# Shaping a nanobody against a MarR family regulator

The target is a MarR family winged helix-turn-helix transcriptional regulator from Lactobacillaceae.

Target sequence: MYFQISKYLGAIYRKSKIEINQQIQDLGVRATQGDLILFINDNPGLTQKQISKMMVLDASLVGRDIQKLIDNAYVIRHSTVQGYRTNSIFLTDKGVKLAHTLQAIIESWWYNCLSQDKSVDEPALAVQLANLYHNVIDLKP

Starting nanobody: EVQLVESGGGLVQTGDSLRLSCAASGSIFAIYSLAWFRQAPGKQRELVARVNTFGITEYADFAKVRFTISRDTAKQTVYLQMSSLRPEDTAVYYCAVGVSYDQYWGQGTQVTVSS

A model of the two together, with the target as the first chain:
């Protein structure tokens, strides 16, 4: 059974990225950069290291994508927290507007995907996935 | 069936402490970062503090020393511990989903600090 979980999660994720990329081509970002924008929108003020760890992404990849988003004026790096030089990551107003557009597209994709099978308990699925995520993401050694 | 229910507000004296509670229902507590906002009369709503699902916190500058946000997973509750209260802390305090608070807000709880 466990291999089937890996097989289906991987396929569903890849399909979602392919179809979302097709829908966002004219916005000038890739679906994976869109995930980063949405994550920052939900979790503003994190460092780049914290973002990489919580999204389970390669730190070099996150660094390059954050820099591209800064260069395009979607993201700003802030160093003013408590007088320490903290590289806290936030969206700009432009980034927030893009995040709202991306959120609508991703919500629609999942709504259409899940509504095809009325037997899925959507709140329970979301909670179970969130619980599994926390089990695999341990910020403590 | 989204529900964020604030409690623990009231009338207190300058220098008192007060703990606000935000009970979250359904999947909200498990999925979203949660935050406290406040709105004083005639002012815009402002962030006080937020906590993500890992327990990582962020505070507005005015809150960093005197206020503490925390999560209780067993009770699905987020707390705001306020200490050394001042009259300028008088406001309605709202629990909300992190920065996406245009979707899910509580009704608010009044905190009044008299001199």
């Amino acid at each position: 059974m466990y291999f089937q979980i890996s097989k289906y999660l991987g396929a569903i994720y890849r399909k979602s990225k392919i179809e979302i990329n097709q829908q966002i081509q004219d916005l000038g970002v890739r679906a994976t950069q869109g995930d980063l924008i949405l994550f920052i929108n939900d979790n503003p003020g994190l460092t780049q290291k914290q973002i990489s760890k919580m999204m389970v992404l390669d730190a070099s990849l996150v660094g390059r994508d954050i820099q591209k988003l800064i260069d395009n004026a979607y993201v700003i790096r802030h160093s003013t927290v408590q007088g320490y030089r903290t590289n806290s990551i936030f969206l700009t107003d432009k980034g927030v507007k893009l995040a709202h557009t991306l959120q609508a597209i991703i919500e629609s994709w999942w709504y259409n995907c899940l509504s095809q099978d009325k037997s899925v308990d959507e709140p329970a699925l979301a909670v179970q996935l969130a619980n599994l995520y926390h089990n695999v993401i341990d910020l403590k050694p | 069936e989204v529900q964020l229910v604030e409690s623990g507000g009231g009338l207190v004296q300058t220098g008192d402490s007060l703990r606000l509670s935000c009970a979250a229902s359904g999947s909200i507590f498990a999925i979203y970062s949660l935050a406290w906002f406040r709105q004083a009369p005639g002012k815009q709503r402002e962030l006080v503090a937020r906590v993500n699902t890992f327990g990582i916190t962020e505070y507005a500058d005015f809150a960093k020393v005197r206020f503490t946000i925390s999560r209780d997973t067993a009770k699905q509750t987020v707390y705001l511990q306020m200490s050394s209260l001042r009259p300028e802390d008088t406001a309605v305090y709202y629990c909300a989903v992190g920065v996406s608070y245009d979707q899910y807000w509580g009704q608010g709880t009044q905190v009044t600090v008299s001199s």

Numbering runs sequentially along each chain, without an antibody scheme. The site is built mostly from helices and loops. The nanobody's CDR1 lies against target A126 and V127, CDR2 stretches from target P44 to a largely hydrophobic patch around M54 and I137, and CDR3 touches target N41. Every structure and every effect of a replacement here is computed, not measured.

## 1. Position 54

Problem: Does F to N at position 54 bring about stronger predicted binding than that of the starting design?

Solution: No, predicted binding weakens. In CDR2, F54 nestles against target M54, Y133, H134, I137 and L139, whereas the variant cannot be placed reliably. A small polar amide probably cannot stand in for the ring on this patch. F54 stays.

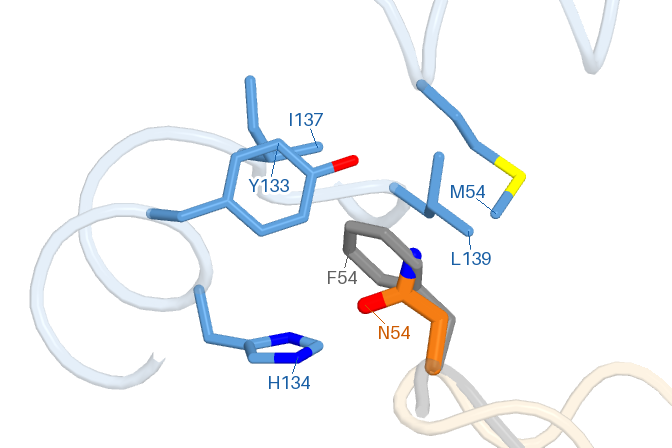
F to N at position 54, overlaid on the earlier pose, with the old side chain gray, the new one orange and target M54, Y133, H134, I137 and L139 blue. Only one of the repeated predictions is pictured each time, with dashes for its possible hydrogen bonds; some don't hold up in repeat predictions, and the text doesn't count them.

## 2. Position 27

Problem: Does S to Y at position 27 improve predicted binding, or is it a liability?

Solution: It improves predicted binding. This CDR1 serine only grazes target P123 and V127, while tyrosine rests against P123. Aromatic faces pair well with proline rings, which may explain the gain. Y27 is carried forward.

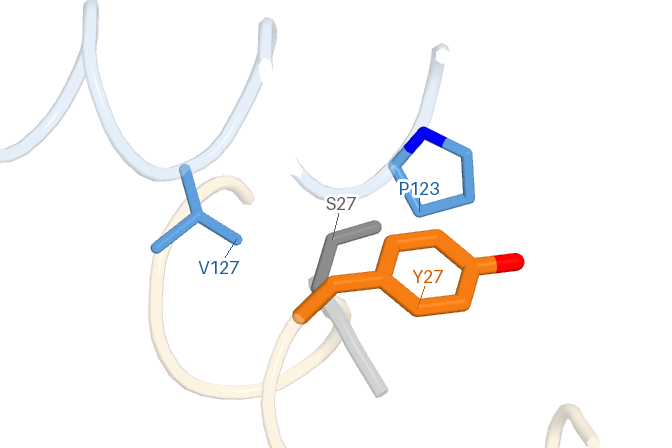
S to Y at position 27, with target P123 and V127.

## 3. Position 50

Problem: Could you say whether R to Q at position 50 is favourable for modelled binding?

Solution: It is predicted to be neutral. Both side chains at this CDR2 position touch target P44. The glutamine and binder S33 gain hydrogen bonds to the backbone of target D42, but binder T53 loses its hold on target H134, so the changes may cancel. R50 stays.

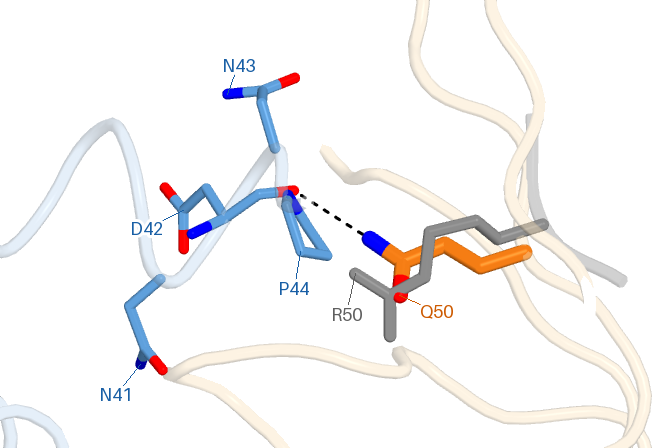
R to Q at position 50, with target N41, D42, N43 and P44.

## 4. Position 56

Problem: Is predicted binding gained or reduced with I to F at position 56?

Solution: Gained, in the prediction. The CDR2 isoleucine merely brushes the target, whereas phenylalanine settles against target L46, Q50, L139, K140 and P141, apparently filling available space. Elsewhere, binder S33 gains a hydrogen bond to the backbone of target D42, and binder T53 loses its packing against target H134. F56 is kept.

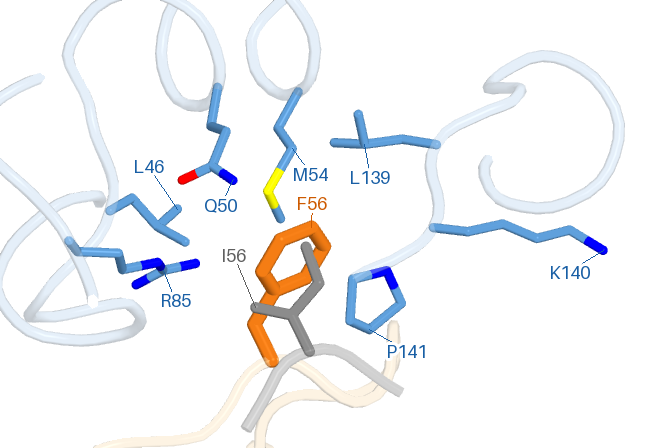
I to F at position 56, with target residues including L46, Q50, L139, K140 and P141.

## 5. Position 58

Problem: Might the design with E to S at position 58 be expected to bind more poorly?

Solution: No; it is expected to bind better. The shorter CDR2 side chain keeps contact with target P44 and gives up target F90. Binder F56 now reaches target M54, and binder R50 hydrogen-bonds to the backbone of target N41, so serine may let the loop seat more closely. S58 is adopted.

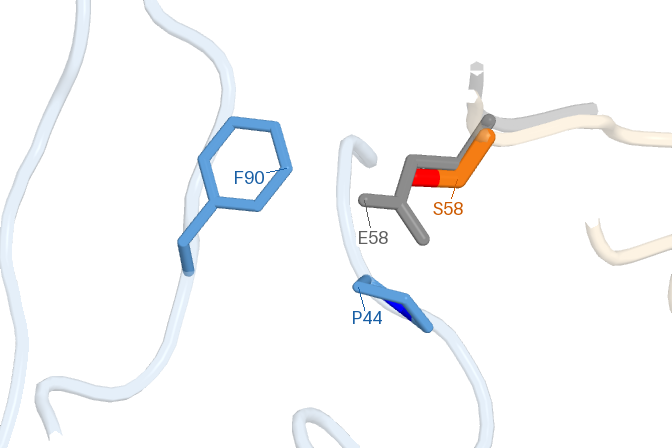
E to S at position 58, with target P44 and F90.

## 6. Position 33

Problem: True or false: S to T at position 33 would outperform the best design so far in predicted binding.

Solution: False, the two are predicted to roughly tie. Either CDR1 residue hydrogen-bonds to both the backbone and side chain of target D42. Threonine preserves the hydroxyl, and its extra methyl seems to add little. S33 stays.

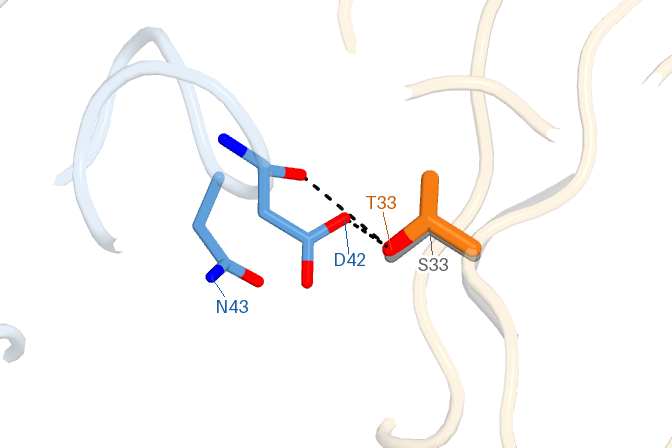
S to T at position 33, with target D42 and N43.

## 7. Positions 50 and 55

Problem: Do R to Y at position 50 and G to I at position 55 together bring about stronger predicted binding?

Solution: No, predicted binding weakens sharply. Y50 hydrogen-bonds to the target backbone at N43 and P44 instead of N41, while I55 finds no lasting partner. The nanobody shifts and, despite some new contacts, binder S33 loses target D42 and binder F54 loses target Y133. Either CDR2 replacement could be responsible, and neither is kept.

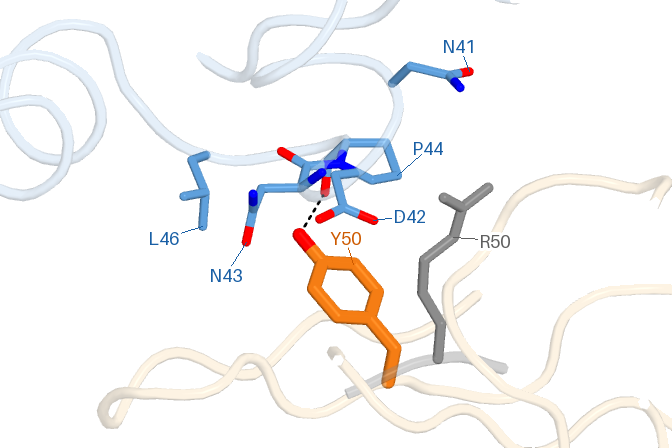
R to Y at position 50, with target N41, D42, N43, P44 and L46.

## 8. Position 27

Problem: Does Y to W at position 27 improve modelled binding, or is it a liability?

Solution: It improves modelled binding. Like tyrosine, tryptophan lies against target P123, and its broader ring plausibly covers the proline better. The gain comes even though binder D102 approaches the similarly charged target E107. W27 is carried forward.

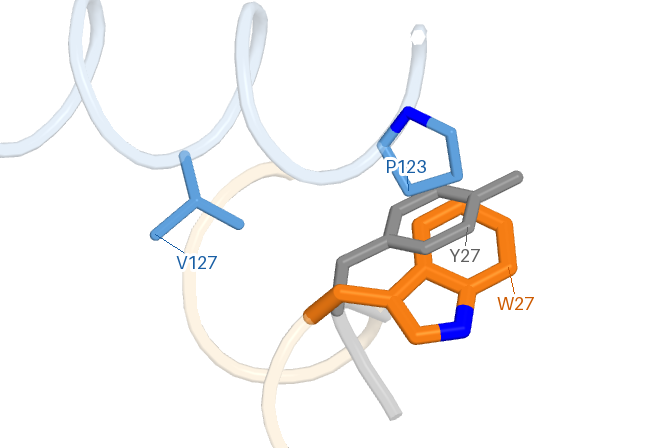
Y to W at position 27, with target P123 and V127.

## 9. Positions 50 and 98

Problem: Could you say whether R to T at position 50 with G to P at position 98 is favourable for predicted binding?

Solution: Yes, the pair is predicted to be favourable. T50 only skims target P44, and position 98 in CDR3 has no stable contact before or after. The backbone of binder V99 gains a hydrogen bond to target Q103, which binder Y101 stops touching, and binder D102 leaves target E107. Proline may reshape or stiffen CDR3, but neither replacement can be credited alone. Both are kept.

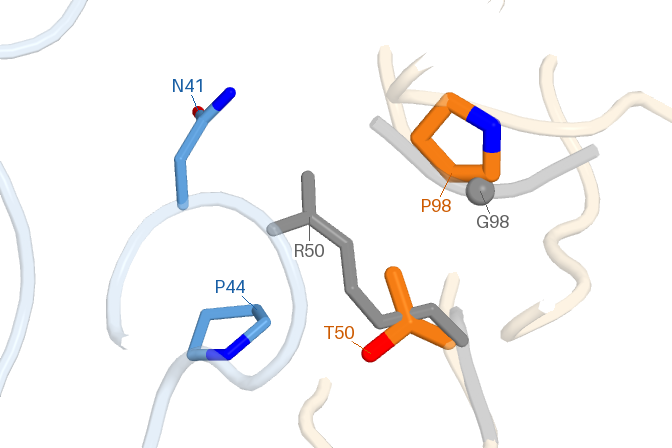
R to T at position 50 and G to P at position 98, with target N41 and P44.

## 10. Positions 56 and 58

Problem: Is predicted binding gained or reduced with F to I at position 56 plus S to E at position 58?

Solution: Reduced, in the prediction. Of the broad target surface under F56, isoleucine retains only L46. E58 regains target F90 and forms a salt bridge with target R85, which apparently cannot compensate. This agrees with designs 4 and 5, whose replacements are undone here. F56 and S58 stay.

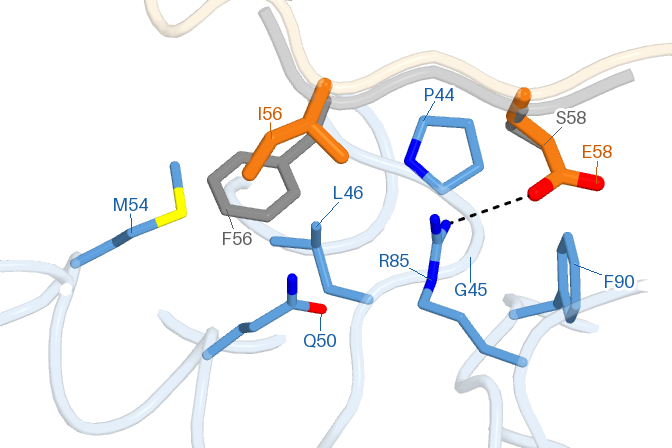
F to I at position 56 and S to E at position 58, with target residues including P44, L46, R85 and F90.

## 11. Position 53

Problem: Might the design with T to R at position 53 be expected to bind more poorly?

Solution: Yes, much poorer binding is expected. T53 in CDR2 hydrogen-bonds to target H134, while the arginine variant yields no dependable binding arrangement. A long, charged side chain may not fit so close to the helix. T53 stays.

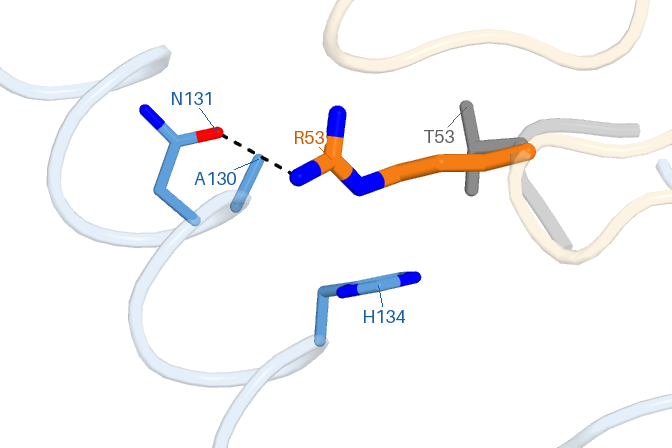
T to R at position 53, with target A130, N131 and H134.

## 12. Position 56

Problem: True or false: F to D at position 56 would outperform the best design so far in modelled binding.

Solution: False, it is predicted to underperform by a wide margin. Aspartate keeps target L46 but loses target Q50, M54, L139, K140 and P141. It is probably too short to span this surface, and its charge is poorly suited to the nonpolar parts. F56 stays.

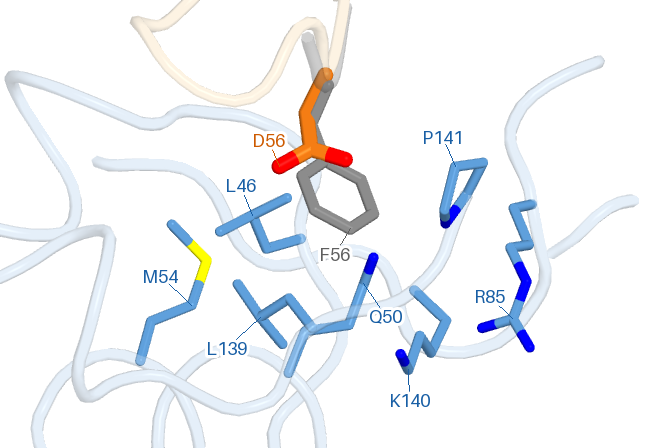
F to D at position 56, with target residues including L46, Q50, M54, L139 and P141.

## 13. Position 59

Problem: Does Y to I at position 59 bring about stronger predicted binding than that of the best design so far?

Solution: No; predicted binding is about the same. The backbone hydrogen bond from this CDR2 residue to target Y84 disappears, while binder T50 gains contact with target P44. The bond seems dispensable, or its loss is offset. Y59 stays.

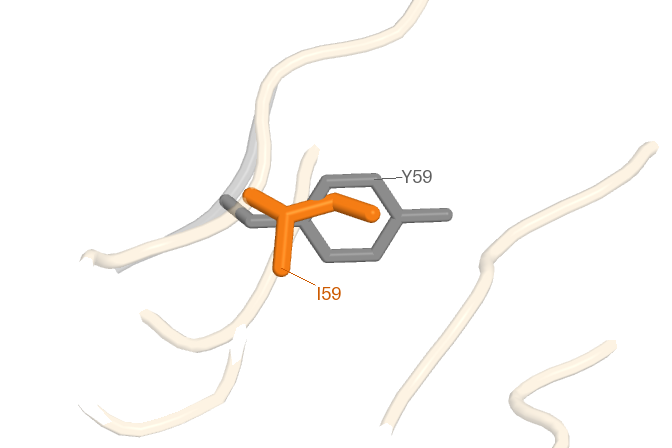
Y to I at position 59, with no target residue near enough to draw.

## 14. Position 30

Problem: Does A to D at position 30 improve predicted binding, or is it a liability?

Solution: It is a large predicted liability. Both residues sit against target V127 from CDR1, so the contacts alone do not explain the drop. A likely cost is stripping water from a carboxylate beside a nonpolar valine. A30 stays.

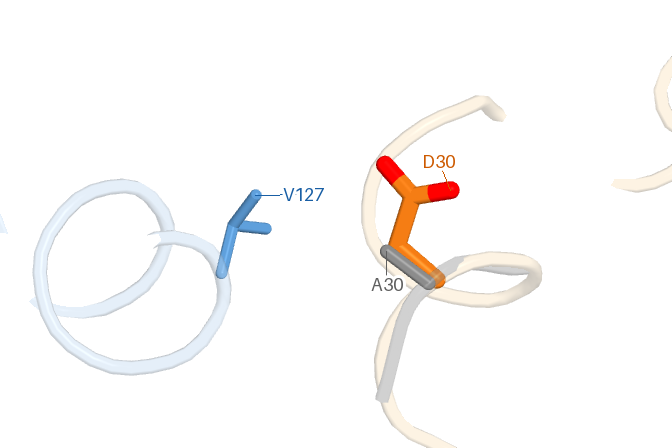
A to D at position 30, with target V127.

## 15. Position 50

Problem: Could you say whether T to M at position 50 is favourable for computed binding?

Solution: It is computed to be neither favourable nor harmful. Methionine makes fuller contact with target P44 than threonine does, which suggests that extra packing here is worth little. T50 stays.

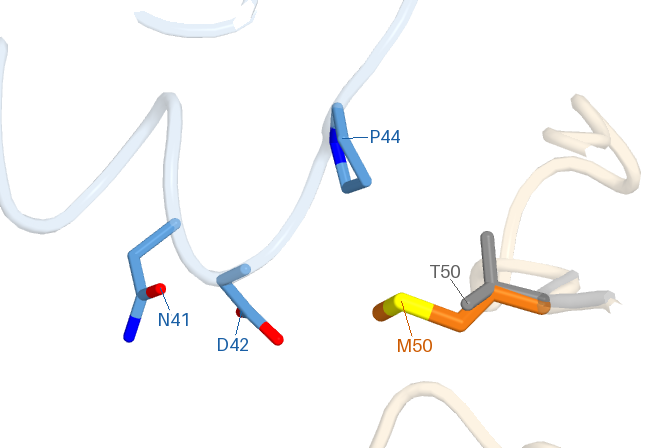
T to M at position 50, with target N41, D42 and P44.

## 16. Position 33

Problem: Is predicted binding gained or reduced with S to R at position 33?

Solution: Predicted binding is greatly reduced. Arginine hydrogen-bonds to the target backbone at N41 and D42 but loses serine's bond to the D42 side chain. Binder F56, S58 and V99 lose contacts, and binder D102 nears target E107 again. The bulk probably disturbs the surrounding fit, despite new packing by binder Y101. S33 stays.

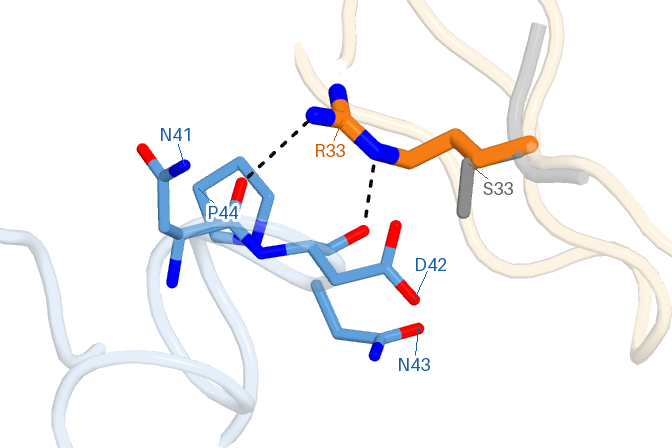
S to R at position 33, with target N41, D42, N43 and P44.

## What this target wants

Design 9 is the best overall and is predicted to bind far better than the start. It carries W27, T50, F56, S58 and P98.

Final sequence: EVQLVESGGGLVQTGDSLRLSCAASGWIFAIYSLAWFRQAPGKQRELVATVNTFGFTSYADFAKVRFTISRDTAKQTVYLQMSSLRPEDTAVYYCAVPVSYDQYWGQGTQVTVSS

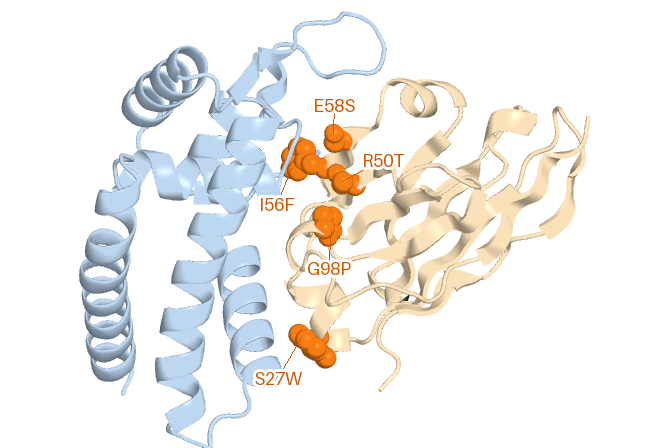
The final complex, with the target pale blue, the binder pale orange and the side chains that differ from the start as orange spheres.

The predictions favour aromatic rings at binder positions 54 and 56, covering the patch around target M54 and L139, and a large ring at position 27 against target P123. They favour small residues at other contact points: alanine at 30 beside target V127, serine or threonine at 33 for target D42, threonine at 53 for target H134, and serine at 58 by target P44. Binder T50 and P98 are supported as a pair, while positions 50 and 59 tolerate some variation.

The predictions argue against shrinking the rings at 54 or 56, placing aspartate at 30 or 56, introducing arginine at 33 or 53, and combining tyrosine at 50 with isoleucine at 55. A new hydrogen bond or salt bridge does not appear to repay a loss of the surrounding fit.